Interviewer: The target is a MafI family immunity protein from Gammaproteobacteria: MATVAGTKLKSLGETFNDRVSAEELNYALSYIDFGEEPLALEMLCDHICEHEIIITKNEYESICKLNSSLNNPLDKNVINHLKSLISS

The starting nanobody, numbered sequentially, is: QVQLQESGGGLVQPGGSLRLSCAASGFTFSISYMYWVRQAPEKGLEWVSTIRGRNGKIYYKDSVKGRFTVSRDNAKNTLYLQMNSLKPEDAAQYYCAADTEENRRLFAYRGQGTQVTVSS

Backbone model:
Amino acid sequence: MATVAGTKLKSLGETFNDRVSAEELNYALSYIDFGEEPLALEMLCDHICEHEIIITKNEYESICKLNSSLNNPLDKNVINHLKSLISS
Amino acid sequence: QVQLQESGGGLVQPGGSLRLSCAASGFTFSISYMYWVRQAPEKGLEWVSTIRGRNGKIYYKDSVKGRFTVSRDNAKNTLYLQMNSLKPEDAAQYYCAADTEENRRLFAYRGQGTQVTVSS
């Protein structure tokens, strides 16, 4: 059974197909299949930060929206790091 | 060859404590993701906690936060789960799990487990 948050998180993850390998992306998103959408978001964002992946403003805003809907699993320092990765 | 061996399970009363250990070998312990997962009879596998290999960040399922603590000893290649304030719903077979850079599949490797029983 797919949740709304899980569906949106998978869609967001697909926008990274050209920046994150399919194996790494599928790994992060597999937590959704265990009903752990907040953890899946944390794992995706931690991968983005570890690899310093450049993101768009729209992607950043989508992450923040999901974070709020999932009761804010992301630490403030992760959110700040993600903001610094928005392309200029 | 990846090997994981859990120990420390047993029978405790509600409110009691147990400390589980997971001896690991065959992979680079200090940079691998490691997990505690559990399975109660006739139920699916449930994620409990993750320790992120590179920075050691620890994630907990909400229902165990404040009661369970994960730690690791890189010198002994051992992962620990300290379980306090145990409840009947925590009773399960507990598994240590890991993945590696060579096999980044969630819960790619899992031990045989150790049984935790909570009864009044």
């Amino acid at each position: 059974m797919a949740t709304v948050a899980g569906t949106k998180l998978k869609s967001l993850g697909e926008t990274f197909n050209d920046r994150v390998s399919a194996e790494e992306l599928n790994y992060a998103l597999s937590y959704i299949d265990f009903g752990e959408e907040p953890l899946a978001l944390e794992m995706l964002c931690d991968h983005i930060c570890e690899h310093e992946i450049i993101i768009t403003k729209n992607e950043y805003e989508s992450i923040c929206k999901l974070n709020s809907s999932l009761n804010n699993p992301l630490d403030k320092n992760v959110i700040n790091h993600l903001k610094s990765l928005i392309s200029s | 060859q990846v090997q994981l061996q859990e120990s420390g399970g047993g029978l405790v009363q509600p409110g009691g404590s147990l400390r589980l250990s997971c001896a690991a070998s065959g992979f680079t312990f200090s940079i691998s993701y490691m997990y505690w997962v559990r399975q109660a009879p006739e139920k699916g596998l449930e994620w409990v906690s993750t320790i992120r290999g590179r920075n050691g960040k620890i994630y907990y399922k909400d229902s165990v936060k404040g009661r369970f603590t994960v730690s690791r000893d890189n010198a002994k290649n051992t992962l620990y789960l300290q379980m306090n304030s145990l409840k009947p719903e925590d009773a399960a077979q507990y598994y240590c799990a890991a993945d590696t850079e060579e096999n980044r599949r969630l819960f790619a490797y899992r031990g045989q487990g150790t049984q935790v029983t909570v009864s009044s």

All structures, and all gains or losses in binding, are computed rather than measured.

What does R104L, in the binder's CDR3, do?

Designer: The variant is predicted to bind more weakly. R104 only grazes target Y27, and the leucine variant cannot be placed reliably, so the contacts don't explain the loss.

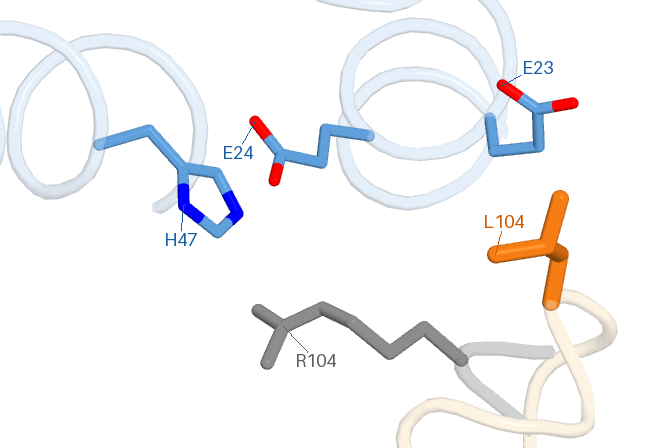
R104L overlaid on the earlier pose, with the old side chain gray, the new one orange and target E23, E24 and H47 blue. In every panel, a dashed line is a polar contact in that particular model; the description keeps to bonds found in a majority of the models.

Interviewer: And Y59H, in CDR2?

Designer: The predicted effect is negative. Y59 lies against target L39, E42 and M43 and hydrogen-bonds to D46. The variant has no dependable pose, but the smaller histidine probably cannot do both jobs.

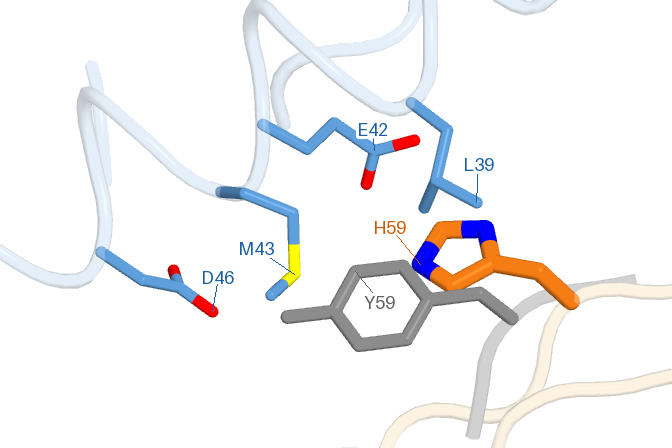
Y59H beside target L39, E42, M43 and D46.

Interviewer: What about Y33K with Y35M, in CDR1?

Designer: The pair is predicted to bind more weakly. Y33 rests on target M43, while Y35 hydrogen-bonds to target Y27. Both aromatic rings go and the docking becomes uncertain, but neither mutation can be blamed separately.

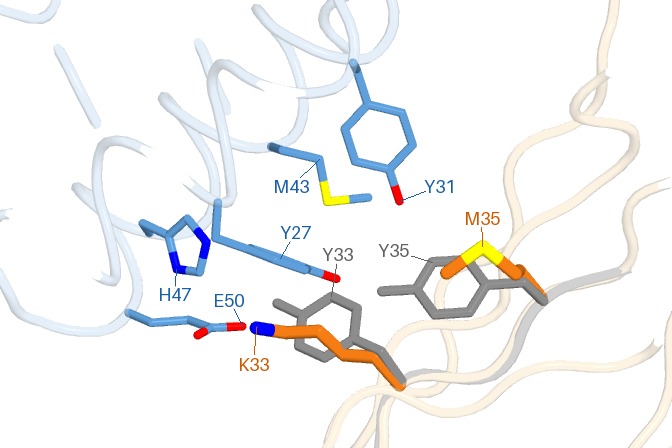
Y33K and Y35M overlaid on the earlier pose, near target Y27, Y31 and M43.

Interviewer: How does G53L in CDR2 fare?

Designer: Predicted binding is about the same, so the template stays. Neither glycine nor leucine makes lasting contact with the target.

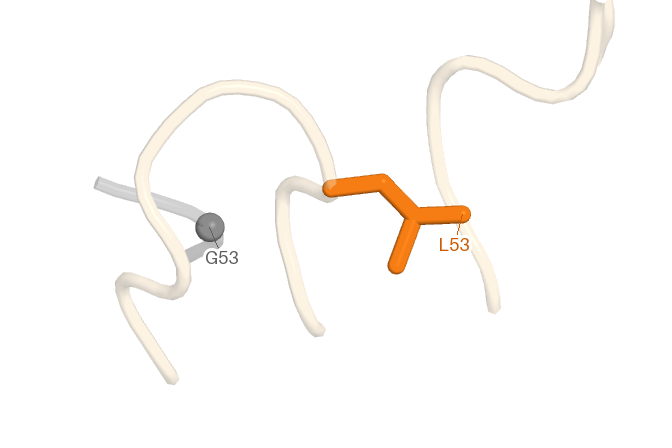
G53L, with no target residue close enough to draw.

Interviewer: What happens with R104D?

Designer: It is predicted to bind more weakly. Arginine's light touch on target Y27 explains little, and the new pose is unresolved. Aspartate might be repelled by the target's nearby E23 and E24, though that would not account for leucine's result.

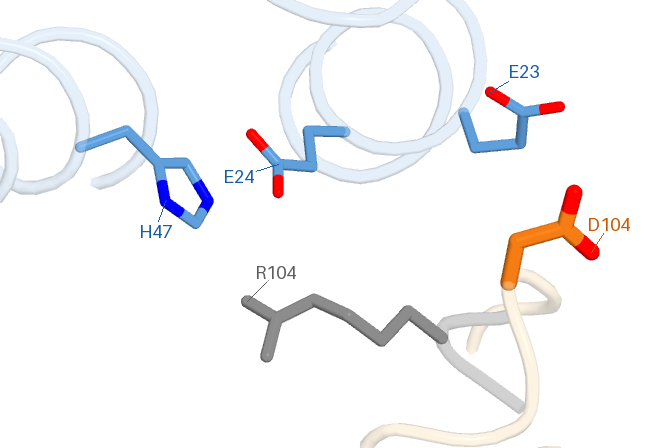
R104D overlaid on the earlier pose, near target E23, E24 and H47.

Interviewer: And Y59V?

Designer: The predicted effect is negative, with no reliable placement. Valine has no hydroxyl for target D46 and is probably too short to cover L39, E42 and M43 as tyrosine does.

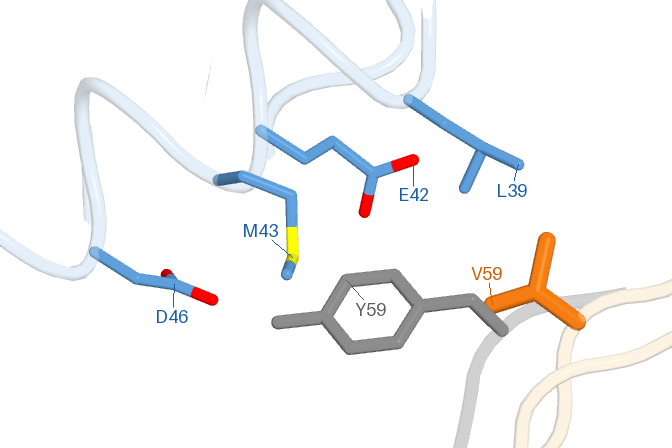
Y59V beside target L39, E42, M43 and D46.

Interviewer: What does T50S do in CDR2?

Designer: This variant is predicted to bind more weakly. T50 just brushes target Y31 and L39. Its methyl group, which serine lacks, may fill a small gap, but without a trustworthy new pose that is a guess.

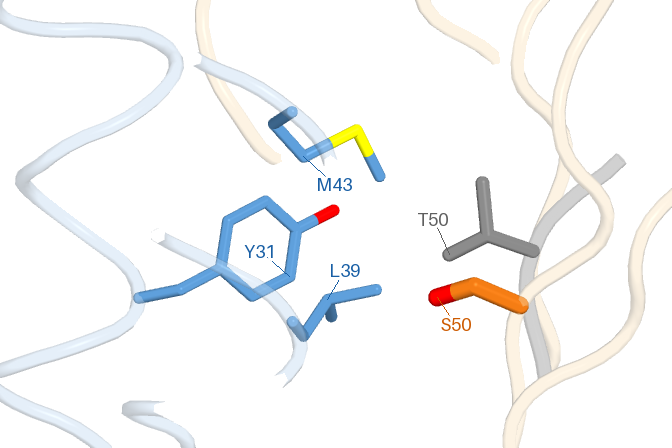
T50S near target Y31, L39 and M43.

Interviewer: And R52Y, in the same loop?

Designer: The predicted effect is negative. R52 forms a salt bridge with target E50, which neutral tyrosine cannot keep. That may matter for this docking arrangement, and no convincing alternative emerges.

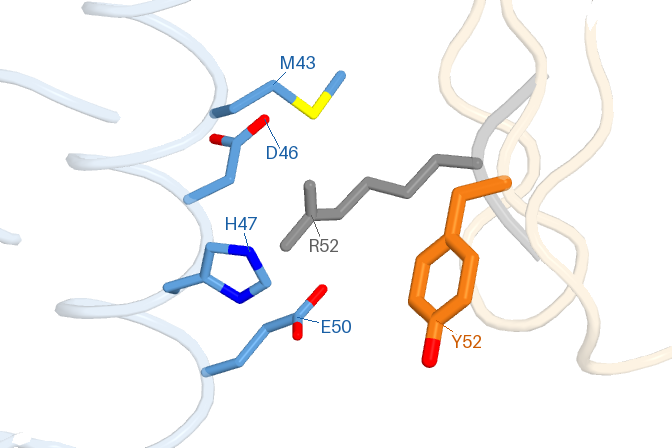
R52Y overlaid on the earlier pose, near target M43, D46, H47 and E50.

Interviewer: How about Y33W?

Designer: It is predicted to bind more weakly. Tyrosine sits against target M43, and the bulkier tryptophan may not fit there, although its placement is uncertain.

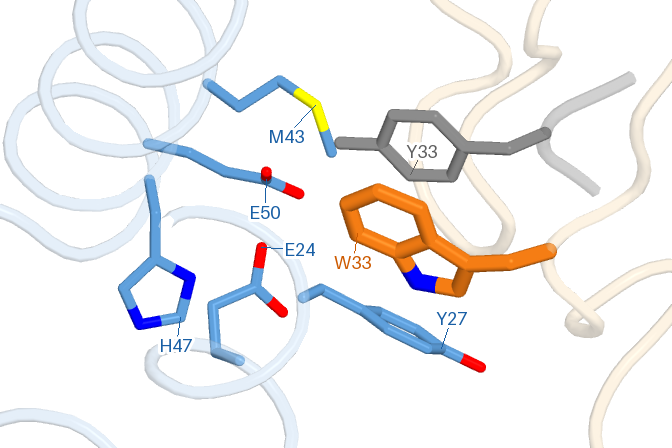
Y33W near target E24, Y27 and M43.

Interviewer: What about F29D in CDR1 with F107L in CDR3?

Designer: This variant is predicted to bind more tightly and becomes the template. Position 29 has no stable target contact before or after, and L107 only skims target F34, where phenylalanine was packed. Elsewhere, binder R54 and R104 gain salt bridges to target E50 and E24, respectively, while binder Y35 loses its hydrogen bond to target Y27. The new charge pairs may explain the gain, but neither mutation can take the credit alone.

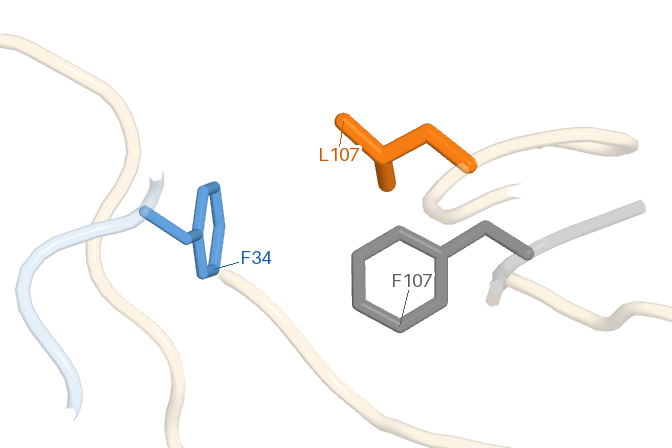
F107L beside target F34.

Interviewer: And Y33L together with R52Y?

Designer: The predicted effect is neutral, so the template stays. In it, Y33 hydrogen-bonds to target E24 and contacts Y27 and M43, while R52 pairs with target E24 and E50. In the variant the pose shifts: L33 meets target Y31, L39 and M43, and Y52 lies along L39, E42 and M43, hydrogen-bonding to D46. Binder W47 and T50 gain hydrogen bonds to target E36, but some framework packing is lost. The trades appear to cancel.

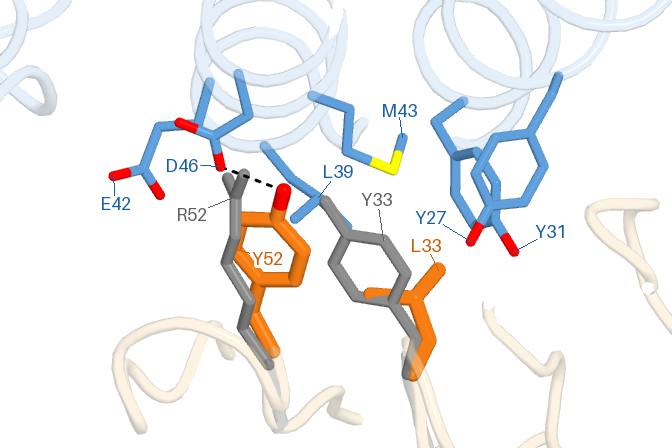
R52Y and Y33L, with the old binder overlaid on the new pose, near target Y31, L39, M43 and D46.

Interviewer: What does Y59V do on this template?

Designer: It is predicted to bind far more weakly, and no credible pose remains. Y59 still spans target L39, E42 and M43 and bonds to D46, and the added salt bridges apparently cannot compensate for its removal.

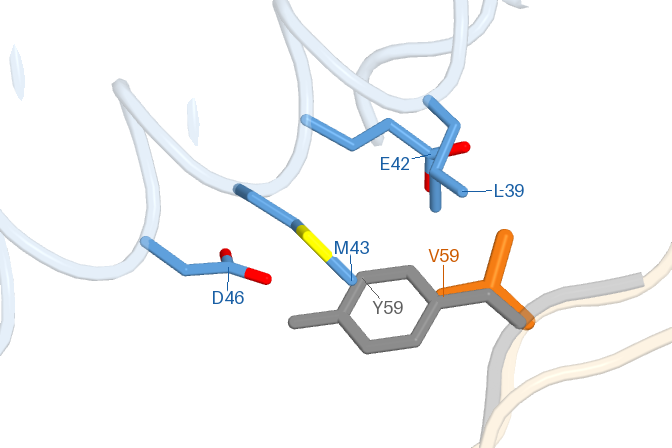
Y59V overlaid on the earlier pose, beside target L39, E42, M43 and D46.

Interviewer: And N55T in CDR2 with R105D in CDR3?

Designer: The predicted effect is negative. N55 has only glancing contact with target E50, as R105 does with target Y27, and the variant's docking is unclear. Reversing a positive charge against this acidic surface could hurt, but the two effects cannot be separated.

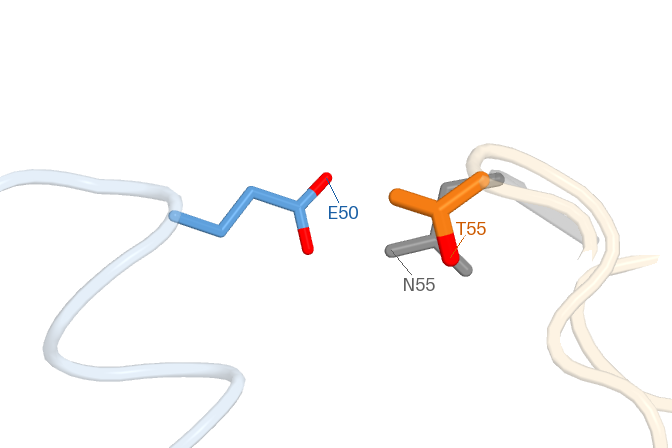
N55T near target E50.

Interviewer: How does R104L fare on the current template?

Designer: It is predicted to bind more tightly and is carried forward. Arginine's salt bridge to target E24 gives way to leucine packing against E23, E24 and Y27. Leucine plausibly suits the tyrosine ring and the glutamates' nonpolar stems. The same mutation was unfavorable in the starting design, so its value seems to depend on the F29D and F107L background.

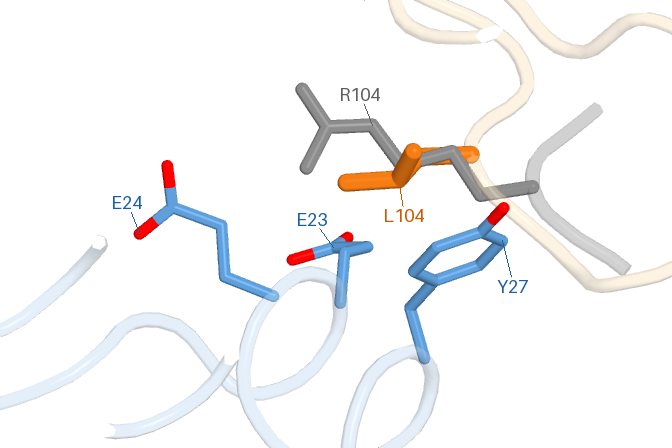
R104L beside target E23, E24 and Y27.

Interviewer: What about G53W?

Designer: Predicted binding is essentially unchanged, and the template keeps glycine. Neither residue holds a target contact. Binder T50 gains a hydrogen bond to target Y31, perhaps offsetting the contacts that binder R54 and L104 lose with target E50 and E24.

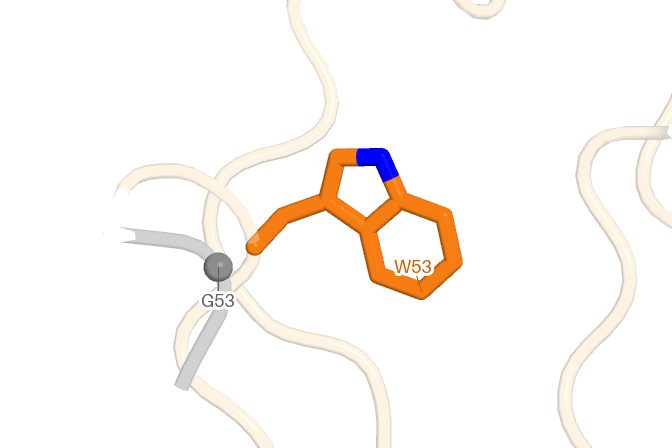
G53W, with no target residue near enough to show.

Interviewer: And Y33W combined with Y59H?

Designer: The predicted effect is strongly negative, leaving no reliable pose. Y33 packs against target Y27 and M43, and Y59 covers the patch around M43 while bonding to D46. Each mutation was unfavorable alone in the starting design, so both may contribute.

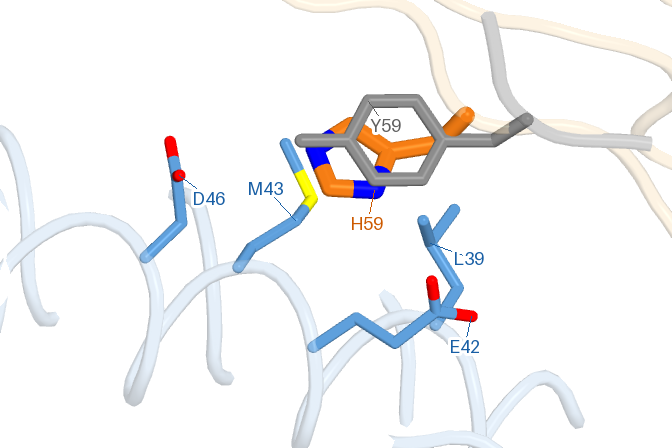
Y59H beside target L39, E42, M43 and D46.

Interviewer: What does D99S do in CDR3?

Designer: The predicted effect is positive, making this the template. Aspartate hydrogen-bonds to and presses against target Y27, whereas serine hardly reaches it. However, binder Y35 now packs against Y27 and regains its hydrogen bond, and binder T50 bonds to target Y31. The smaller, uncharged residue may let its neighbors settle closer.

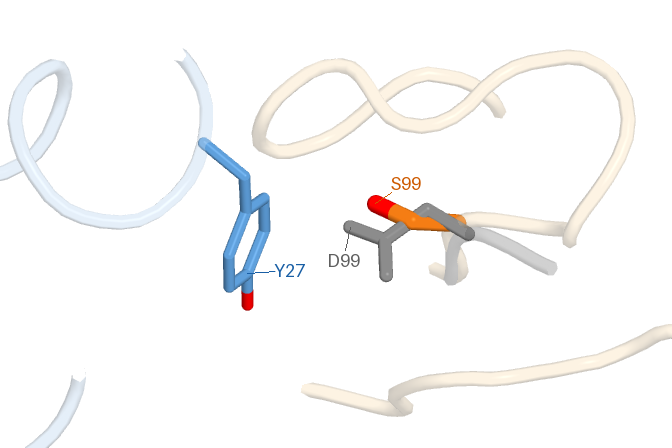
D99S beside target Y27.

Interviewer: And L104T?

Designer: It is predicted to bind more weakly, so leucine stays. Leucine contacts target E23, E24 and Y27, but threonine keeps only E23. Binder Y35 loses its bond to target Y27, and binder K57 and Y59 lose packing against target D46. Gains elsewhere, including a salt bridge from binder R52 to target E24, apparently fall short.

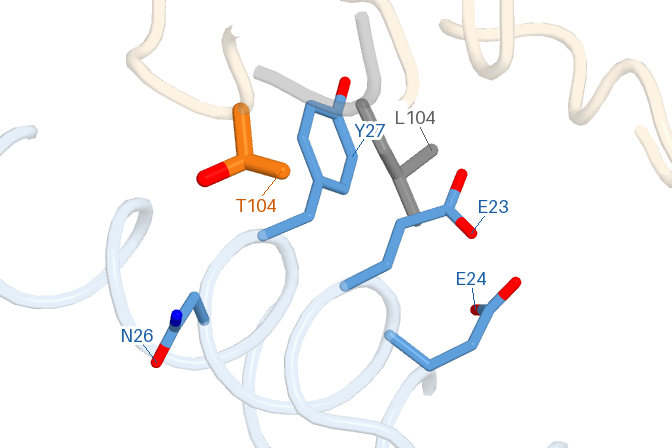
L104T near target E23, E24, N26 and Y27.

Interviewer: Which design comes out best overall?

Designer: The one carrying F29D, D99S, R104L and F107L. It is predicted to bind far more tightly than the start, with moderate confidence in the modelled interface. Its sequence is: QVQLQESGGGLVQPGGSLRLSCAASGFTDSISYMYWVRQAPEKGLEWVSTIRGRNGKIYYKDSVKGRFTVSRDNAKNTLYLQMNSLKPEDAAQYYCAASTEENLRLLAYRGQGTQVTVSS

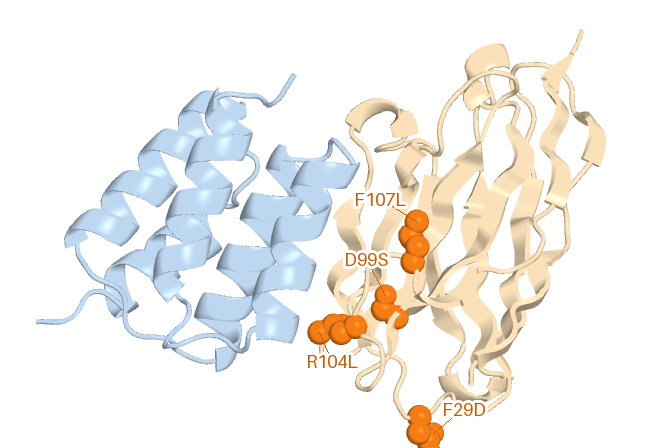
The whole final complex, with the target pale blue, the binder pale orange and side chains that differ from the start as orange spheres.

Interviewer: What does this target want from a binder?

Designer: The predictions favor aromatic and other nonpolar side chains over a largely helical surface, with positive charges meeting several of its acids. The clearest requirement is tyrosine at binder position 59, covering target L39, E42 and M43 and bonding to D46. Binder Y33 and Y35 engage target Y27, and T50 bonds to target Y31. Binder L45, W47, L106 and L107 surround target F34, while binder R52, K57 and K61 pair with target E50, D46 and E36, respectively, although most of these roles rest on modelled contacts alone.

In CDR3, with F29D and F107L present, the predictions favor leucine at 104 and then a small, neutral serine at 99. Bulk at 53 brings no predicted gain. They argue against replacing Y59, enlarging Y33 to tryptophan, trimming T50 to serine, changing R52 to tyrosine on its own, or putting aspartate or threonine at 104.